# Fitting a minibinder to Thermococcus adenylate cyclase

The starting design is a 91-residue minibinder that lays its second helix across β-strands of its target, adenylate cyclase from Thermococcus. Its third helix and a loop near its C-terminus also touch the target.

Target sequence: MEIEVKFRVNFENIRRKIEDLGAKFVGEEIQEDLYFALPSKQLLRIRKIVNLDEVILGYKQIKDERNEEFDEIEVKVEDFEKMRVILKRLGFTEDVWVRKHRFVYKLGDITFELNKVEGLGDFLDIEVIAEDVQEAKKKIWEVAHMLGLREEDVEPRLYQEMLKEPLKHVRKE

Starting design: MPSPALRELLREIEAVQRRMGGKDPRRFRLAVRAFLVLAEPGDLEGAEQAIMDDLPALSAEDRKELIRLLYAYYRLSPEAFWEEFGKGIRR

In silico complex, binder last:
């Protein structure tokens, strides 16, 4: 199971703090994600990782009320547009694009995903893959506190939710 | 020299990855990248532990085989290792 907490951050400040913890940079990804409309607590997307020339079909089941606990299945696919057409012909409706530039760091079994999200700003996901949810969240919060992050910095909304909400309040001009 | 030797090692590494059933391509990539960034400065225990900790979909024997293959690849050509597995790290 994937356990993660999302924080709103200042990109350069948090990047230095992650590095000061001794976390190792393990690469960057330019992600273009197409999400499809699904019932509550389920996510389906086709992700193009532009700088790696990879396409991944991803499914997540949300297991909690704070969007911190996920059961995730991902498979590599060869062709973004063919997969997109297959899903549309099966009756799935395209929902929203999420585009981000992700910088990934690791410290032991903890993954830091530092994201510049188009239209939303900068976020840090701190992630642990574990069976023990409580232990995983304890690890996450220990490092979050070392980074100076607090509960008020938590963003419980999914990126795709945030991007759809501005449609009602965003004005050009 | 060893373009054929590197190709054979890559094929064996890909065979180990396929034993994950095509699942978790992100985990495989991140674990191998962690191996690379730890092994290059000489933290070999850390590099091995990155593979042992992060790929639970592989048996312990398959994880040890992956470590052996990654070492063999790196020893033949650190540059080829960076070109193949280090995409997205050095830019």
């Amino acid at each position: 199971m994937e356990i993660e907490v999302k924080f709103r951050v200042n990109f350069e400040n948090i990047r230095r703090k992650i590095e000061d913890l001794g976390a190792k940079f393990v690469g960057e990804e330019i992600q273009e994600d197409l999400y499809f409309a699904l019932p509550s607590k389920q996510l389906l997307r086709i992700r193009k990782i532009v700088n790696l020339d990879e396409v991944i079909l991803g499914y997540k089941q949300i297991k909690d009320e704070r969007n911190e606990e996920f059961d995730e299945i991902e498979v590599k696919v060869e062709d973004f547009e063919k997969m997109r057409v297959i899903l549309k012909r099966l009756g799935f409706t395209e929902d929203v694009w999420v585009r981000k530039h992700r910088f990934v760091y690791k410290l032991g079994d903890i993954t830091f995903e530092l994201n510049k999200v188009e239209g939303l700003g900068d976020f840090l996901d701190i992630e642990v893959i574990a069976e023990d949810v409580q232990e995983a969240k304890k690890k996450i919060w220990e490092v979050a506190h070392m980074l100076g992050l607090r509960e008020e910095d938590v963003e419980p909304r999914l990126y795709q939710e945030m991007l759809k909400e501005p449609l009602k309040h965003v004005r050009k001009e | 020299m060893p373009s054929p030797a590197l190709r054979e090692l890559l094929r064996e590494i890909e065979a180990v990855q396929r034993r994950m059933g095509g699942k978790d391509p992100r985990r495989f990539r991140l674990a191998v990248r962690a191996f690379l960034v730890l092994a290059e400065p000489g933290d070999l225990e850390g590099a091995e532990q990155a593979i042992m900790d992060d790929l639970p979909a592989l048996s312990a024997e398959d994880r040890k085989e992956l470590i052996r293959l990654l070492y063999a690849y790196y020893r033949l050509s650190p540059e080829a290792f960076w070109e193949e597995f280090g995409k997205g790290i050095r830019r």

All structures and shifts in binding described here come from computation, and none has been checked by experiment. Each mutant is built from and compared with the template, meaning the best design so far.

## The binder's loops and third helix

What happens with I89L, where the binder's loop residue Ile89 rests against the target's Phe25, Val26 and Gly27?

Prediction: The mutant is inferior by the score, and its position on the target is uncertain. Leucine is similarly hydrophobic but branches farther from the backbone, so shape may matter on this strand.

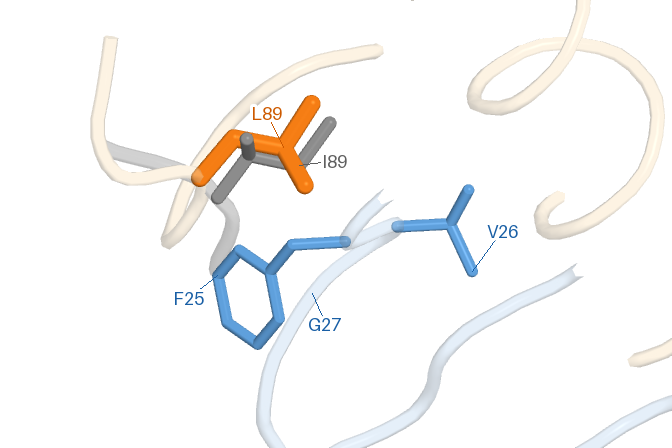
I89L overlaid on the template's pose, with the old side chain gray, the new one orange and the target's Phe25, Val26 and Gly27 blue. These views use one predicted model apiece and draw its polar contacts as dashes; the text goes by what most predictions agree on, which may be fewer bonds.

How does D24S affect the binder, whose loop residue Asp24 only grazes the target's Glu74?

Prediction: The predicted effect is positive, and D24S enters the template. Ser24 also just brushes Glu74, while the binder's Arg26 gains a salt bridge to the target's Glu2. Removing a negative charge beside a glutamate probably eases repulsion.

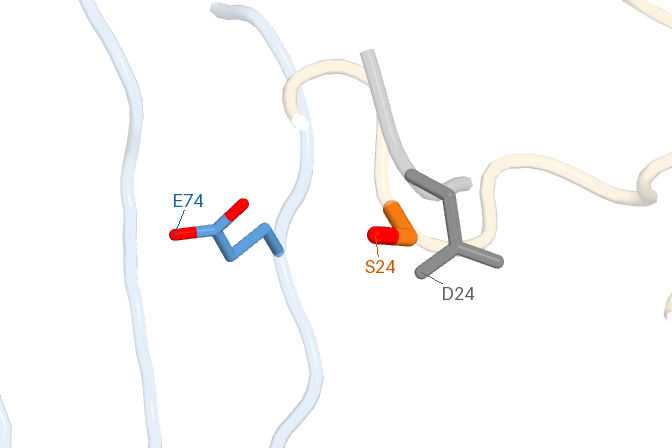
D24S beside the target's Glu74.

In the binder's third helix, Asp54 forms a salt bridge with the target's Lys106. What does D54V do?

Prediction: A large predicted loss follows, with no reliable binding pose. Valine cannot pair with lysine's charge, which suggests that this bridge helps hold the binder in place.

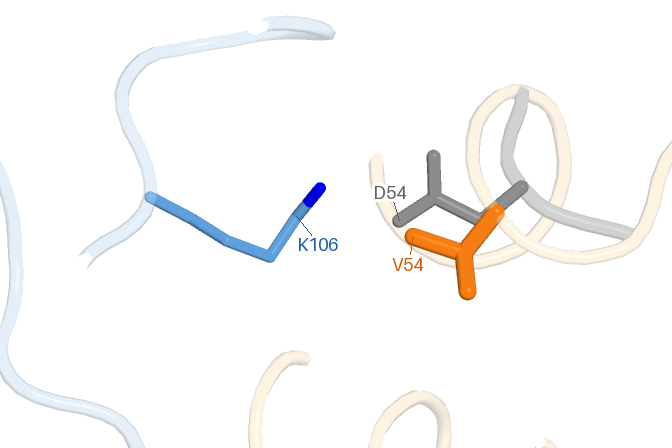
D54V overlaid on the template's pose, near the target's Lys106.

## The second helix and the C-terminal loop

The binder's Arg27 lies against the target's Ile129, near the like-charged Lys106. Its Arg33 touches the target's Val26 and hydrogen-bonds to that residue's backbone. What comes of R27K with R33M?

Prediction: This mutant is expected to be a much weaker binder and cannot be placed with confidence. Lysine keeps the charge but not arginine's broad guanidinium group, and methionine's side chain cannot donate a hydrogen bond. Either change could be responsible.

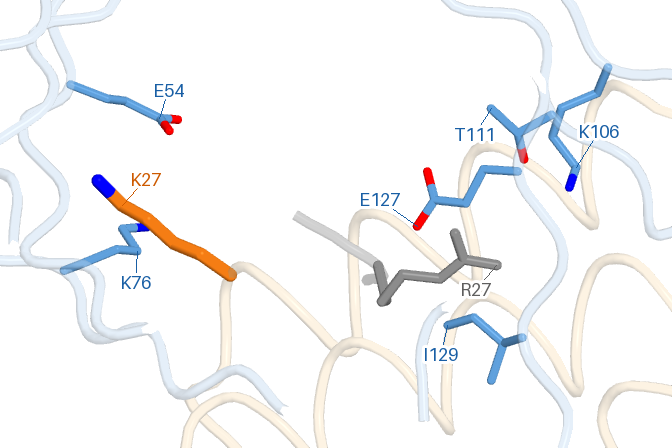
R27K overlaid on the template's pose, among the target's Lys106, Thr111, Glu127 and Ile129.

What about R27A alone, which shortens the binder side chain lying on the target's Ile129?

Prediction: The change is predicted to be very damaging, and no dependable pose emerges. Arginine's reach and charge likely outweigh any repulsion from the target's Lys106.

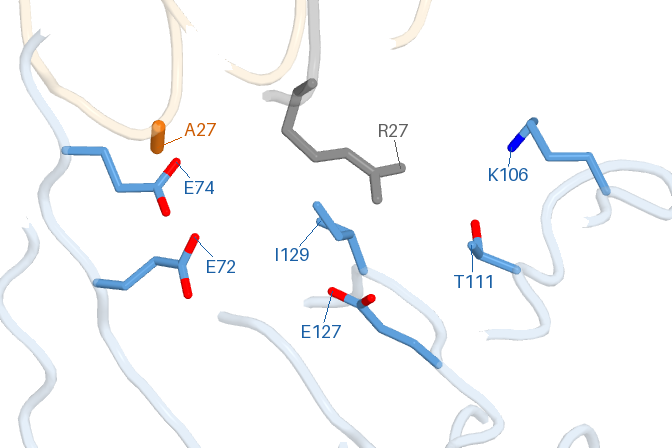
R27A overlaid on the template's pose, with the target's Lys106, Glu127 and Ile129.

The binder's Ile89 now sits against the target's Phe25 and Val26. How does I89H fare?

Prediction: It is inferior by the score. His89 keeps both contacts and hydrogen-bonds to the Phe25 backbone, and the binder's Asp53 meets the target's Asp109. However, the binder's Arg26 loses its bridge to the target's Glu2 and approaches the target's positive Arg47. As with leucine, the site seems to prefer isoleucine's shape.

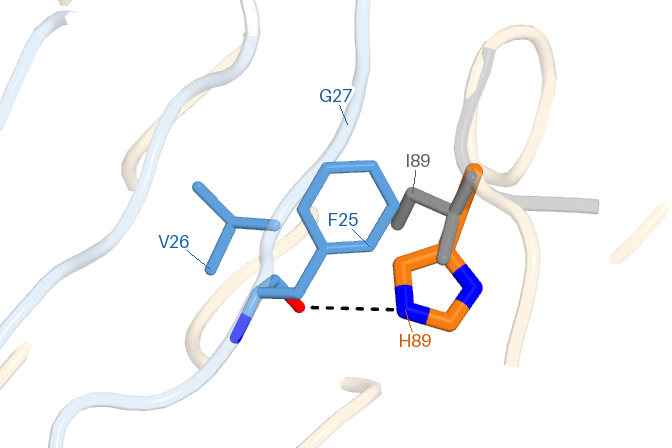
I89H beside the target's Phe25, Val26 and Gly27.

What does R33I do to the binder, given Arg33's packing and hydrogen bond with the target's Val26?

Prediction: The predicted effect is strongly negative, leaving the pose unresolved. Isoleucine's side chain makes no polar contacts, which this exposed stretch of strand may require.

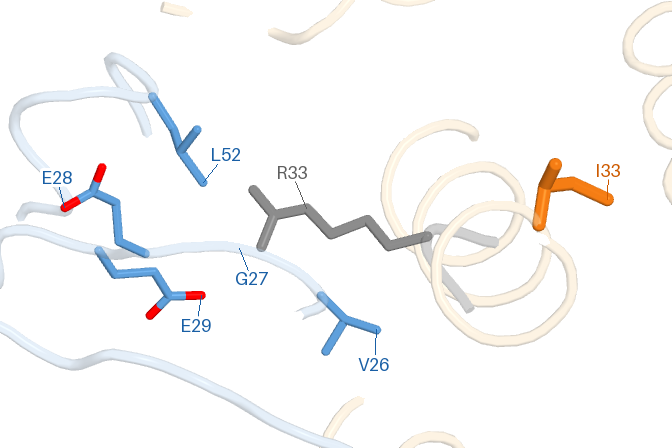
R33I overlaid on the template's pose, along the target's Val26 to Glu29.

The binder's Leu30 touches the target's Val104, while its Pro41 has no consistent partner. What follows from L30I with P41E?

Prediction: The pair is predicted to be advantageous, and both changes join the template. Ile30 contacts the target's Val104 and Lys106, as the binder's Ala34 loses touch with Lys106. Glu41 lies against the target's Lys24 and forms a salt bridge with it. Packing, charge pairing or both may account for the gain.

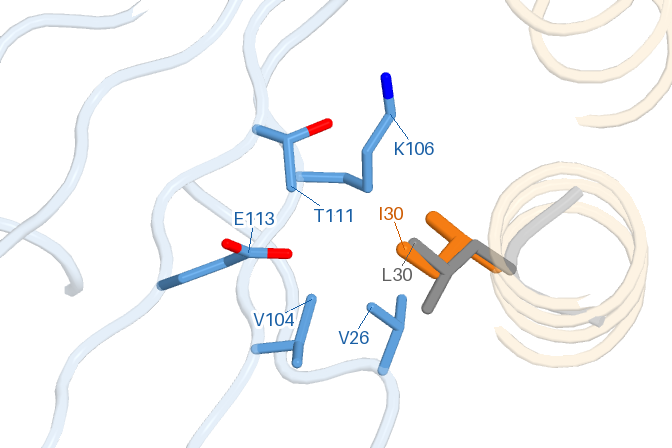
L30I near the target's Val104 and Lys106.

On this template, what is the effect of R33V, at the binder arginine that hydrogen-bonds to the target's Val26?

Prediction: The mutant is expected to be a weaker binder. Val33 still touches Val26 but lacks the hydrogen bond, a plausible cause. The binder's Arg26 also trades its bridges to the target's Glu2, Glu72 and Glu127 for one to Glu29, and nears the target's Arg47.

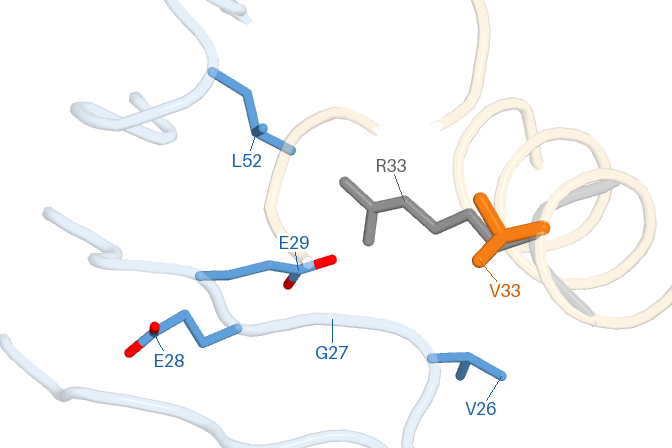
R33V with the target's Val26, Glu29 and Leu52.

What if R33L, again at the contact with the target's Val26, accompanies D53H, where the binder's Asp53 leans on the target's Asp109?

Prediction: This combination is far inferior by the score. Both new side chains touch the same partners, but the hydrogen bond to Val26 disappears and the binder's Arg26 shifts as it does with R33V. Losing Arg33 is a likely cause, though His53 may contribute.

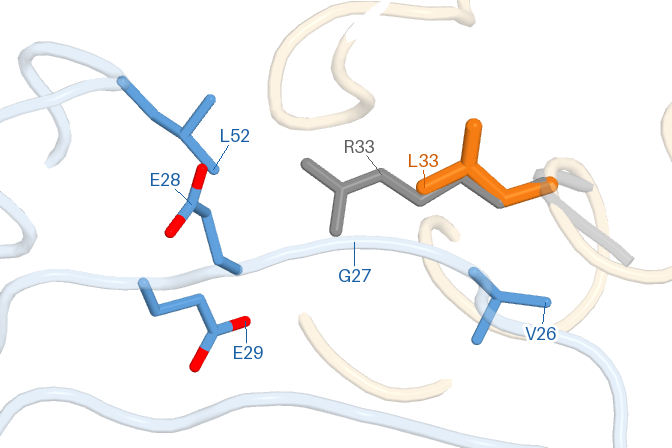
R33L along the target's Val26 to Glu29.

## Around the edges of the interface

The binder's Gly88 shares a backbone-to-backbone hydrogen bond with the target's Glu28. How does G88A compare?

Prediction: It is predicted to be tolerated, with no clear gain, so the template keeps glycine. Ala88 preserves the bond, which needs no side chain. The binder's Pro25 and Arg29 lose contact with the target's Lys76 and Leu52, respectively. Its Arg33 exchanges the Val26 hydrogen bond for a salt bridge to the target's Glu29, which may compensate.

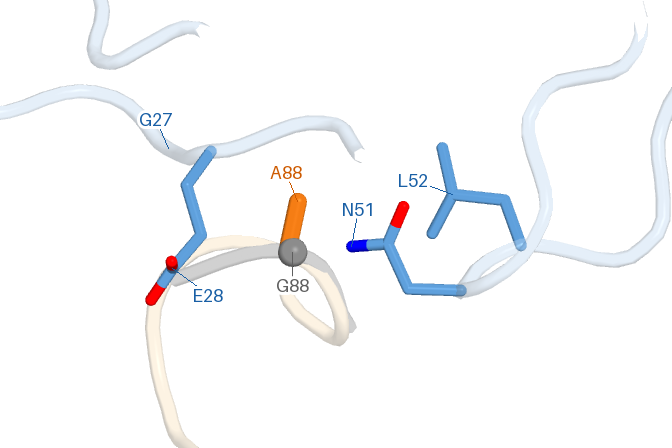
G88A near the target's Gly27, Glu28, Asn51 and Leu52.

What does D53S do where the binder's Asp53 meets the target's Asp109?

Prediction: The score is about level, and the change is not carried forward. Ser53 scarcely reaches Asp109, while the binder's Val37 picks up the target's Lys24. The contact between the aspartates probably contributes little.

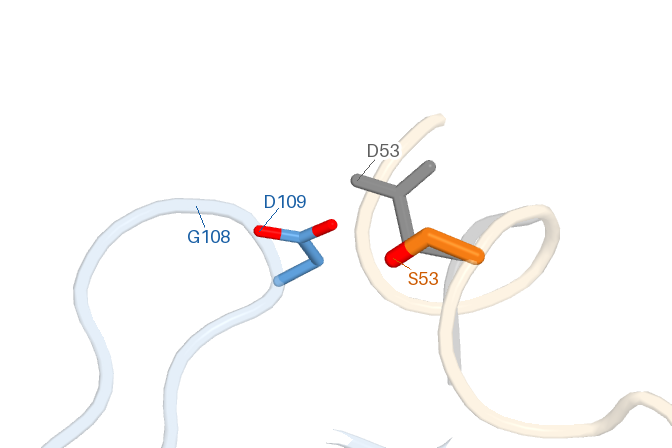
D53S beside the target's Gly108 and Asp109.

## The second helix and the loop before it

The binder's Ser24 skims the target's Glu72 and Glu74, and its Arg33 bonds to the target's Val26 backbone. What results from S24R with R33I?

Prediction: The predicted loss is large. Arg24 forms a salt bridge with Glu72, but Ile33 retains only the packing against Val26, and the binder's Arg26 shifts as it does with R33V. R33I alone is very damaging on an earlier template, so the new bridge apparently cannot offset it.

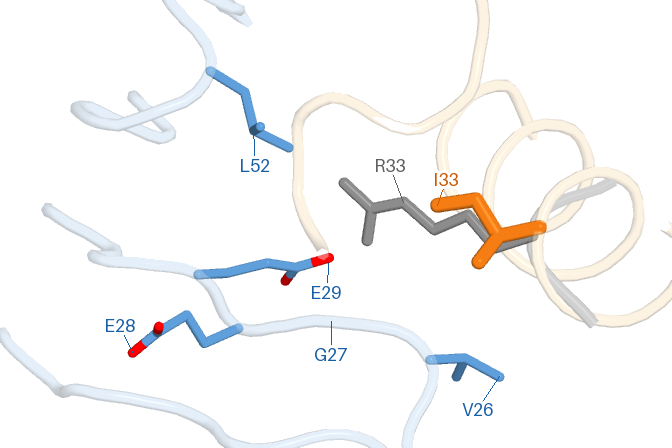
R33I with the target's Val26, Glu29 and Leu52.

The binder's Arg27 now bridges to the target's Glu2 and Glu127 besides touching Ile129, and its Gly88 bonds to the target's Glu28. How do R27E and G88Y fare together?

Prediction: They are predicted to be severely damaging, with no trustworthy placement. Glu27 would face acidic residues and probably be repelled, although a bulky tyrosine in the loop could also interfere.

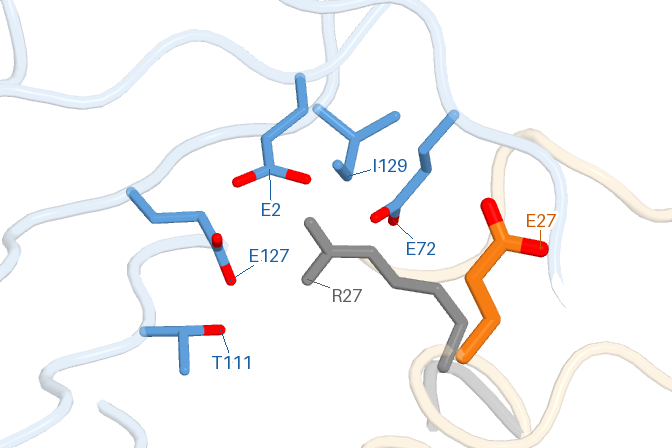
R27E overlaid on the template's pose, near the target's Glu2, Glu127 and Ile129.

The binder's Arg29 pairs with the target's Glu29 and Glu54 and touches Leu52, while its Glu41 pairs with the target's Lys24. What about R29A with E41V?

Prediction: A much weaker binder is expected, and its pose is uncertain. Neither replacement can form salt bridges, a likely explanation, but their separate effects are unknown.

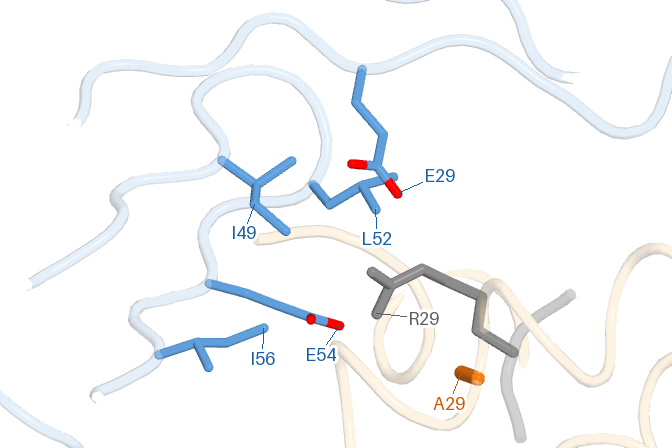
R29A overlaid on the template's pose, among the target's Glu29, Leu52 and Glu54.

What happens when S24N, at the binder's light contact with the target's Glu72 and Glu74, joins R33Y, at its hydrogen bond to the target's Val26?

Prediction: The predicted effect is sharply negative. Asn24 remains a marginal contact. Tyr33 lies over the target's Val26 and Gly27 without the hydrogen bond, and the binder's Arg26 again abandons the target's Glu2, Glu72 and Glu127 for Glu29. Earlier mutants point to position 33, but this pair does not isolate it.

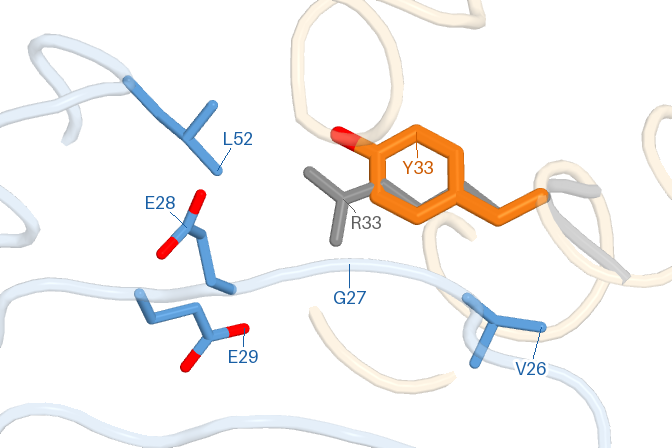
R33Y beside the target's Val26 and Gly27.

And what does R33Y do by itself, replacing the binder arginine at the target's Val26?

Prediction: It too is far inferior by the score. Tyr33 makes the same contacts, this time without the Arg26 shift. Extra aromatic surface appears to be a poor substitute for arginine's polar tip.

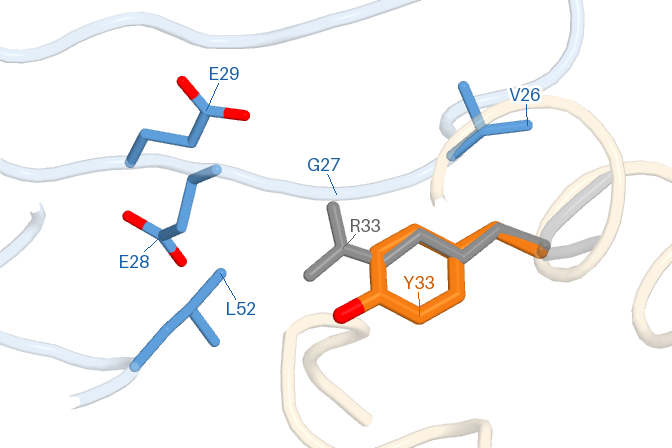
R33Y along the target's Val26 to Glu29.

Pro25 begins the binder's second helix and rests on the target's Glu74 and Lys76. What does P25I bring?

Prediction: The mutant is superior by the score and becomes the template. Ile25 keeps those contacts, adds the target's Ile56 and Val75, and makes a backbone hydrogen bond to Glu74, as does the binder's Arg26. The binder's Ser24 bonds to the target's Glu72, though its Arg29 nears the like-charged Lys76 and its Lys87 leaves the target's Leu52. The gain plausibly reflects broader hydrophobic packing and a backbone NH, which proline lacks.

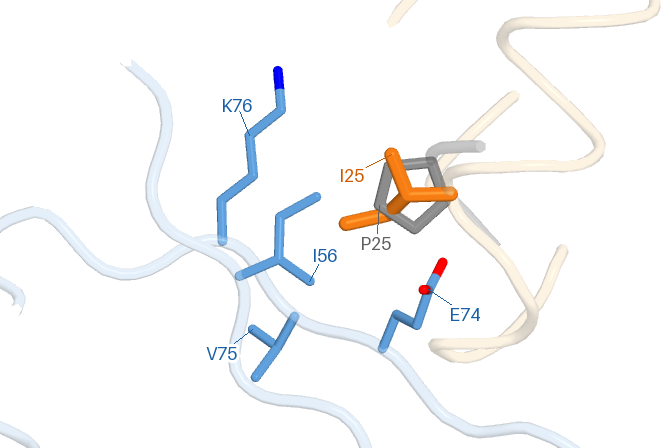
P25I among the target's Ile56, Glu74, Val75 and Lys76.

## The interface as a whole

The best design of the series carries D24S, P25I, L30I and P41E. It is far superior to the starting design by the score, and its interface is modelled with confidence.

Final design: MPSPALRELLREIEAVQRRMGGKSIRRFRIAVRAFLVLAEEGDLEGAEQAIMDDLPALSAEDRKELIRLLYAYYRLSPEAFWEEFGKGIRR

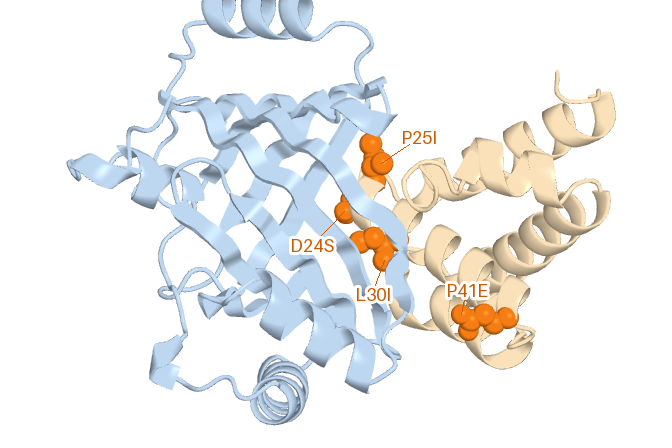
The final complex, with the target pale blue, the binder pale orange and side chains that differ from the start as orange spheres.

The predictions favor an arginine-rich helix laid across this target's acidic strands. The binder's Arg26 pairs with the target's Glu72, Glu113 and Glu127, its Arg27 with Glu127, and its Arg29 with Glu29 and Glu54, while its Arg33 bonds to the Val26 backbone. The evidence is most direct for Arg27 and Arg33; Arg26 is never varied. Acidic side chains suit the target's lysines, with the binder's Asp54 at Lys106 and, less certainly, its Glu41 at Lys24.

They also favor isoleucine for packing at binder positions 25 and 89, and perhaps 30, along with a small, neutral polar residue at 24. Serine at 53 and alanine at 88 are tolerated. The changes to avoid, by these predictions, are shortening Arg27 or reversing its charge, putting hydrophobic or aromatic residues at 33, and trading salt bridges for nonpolar side chains.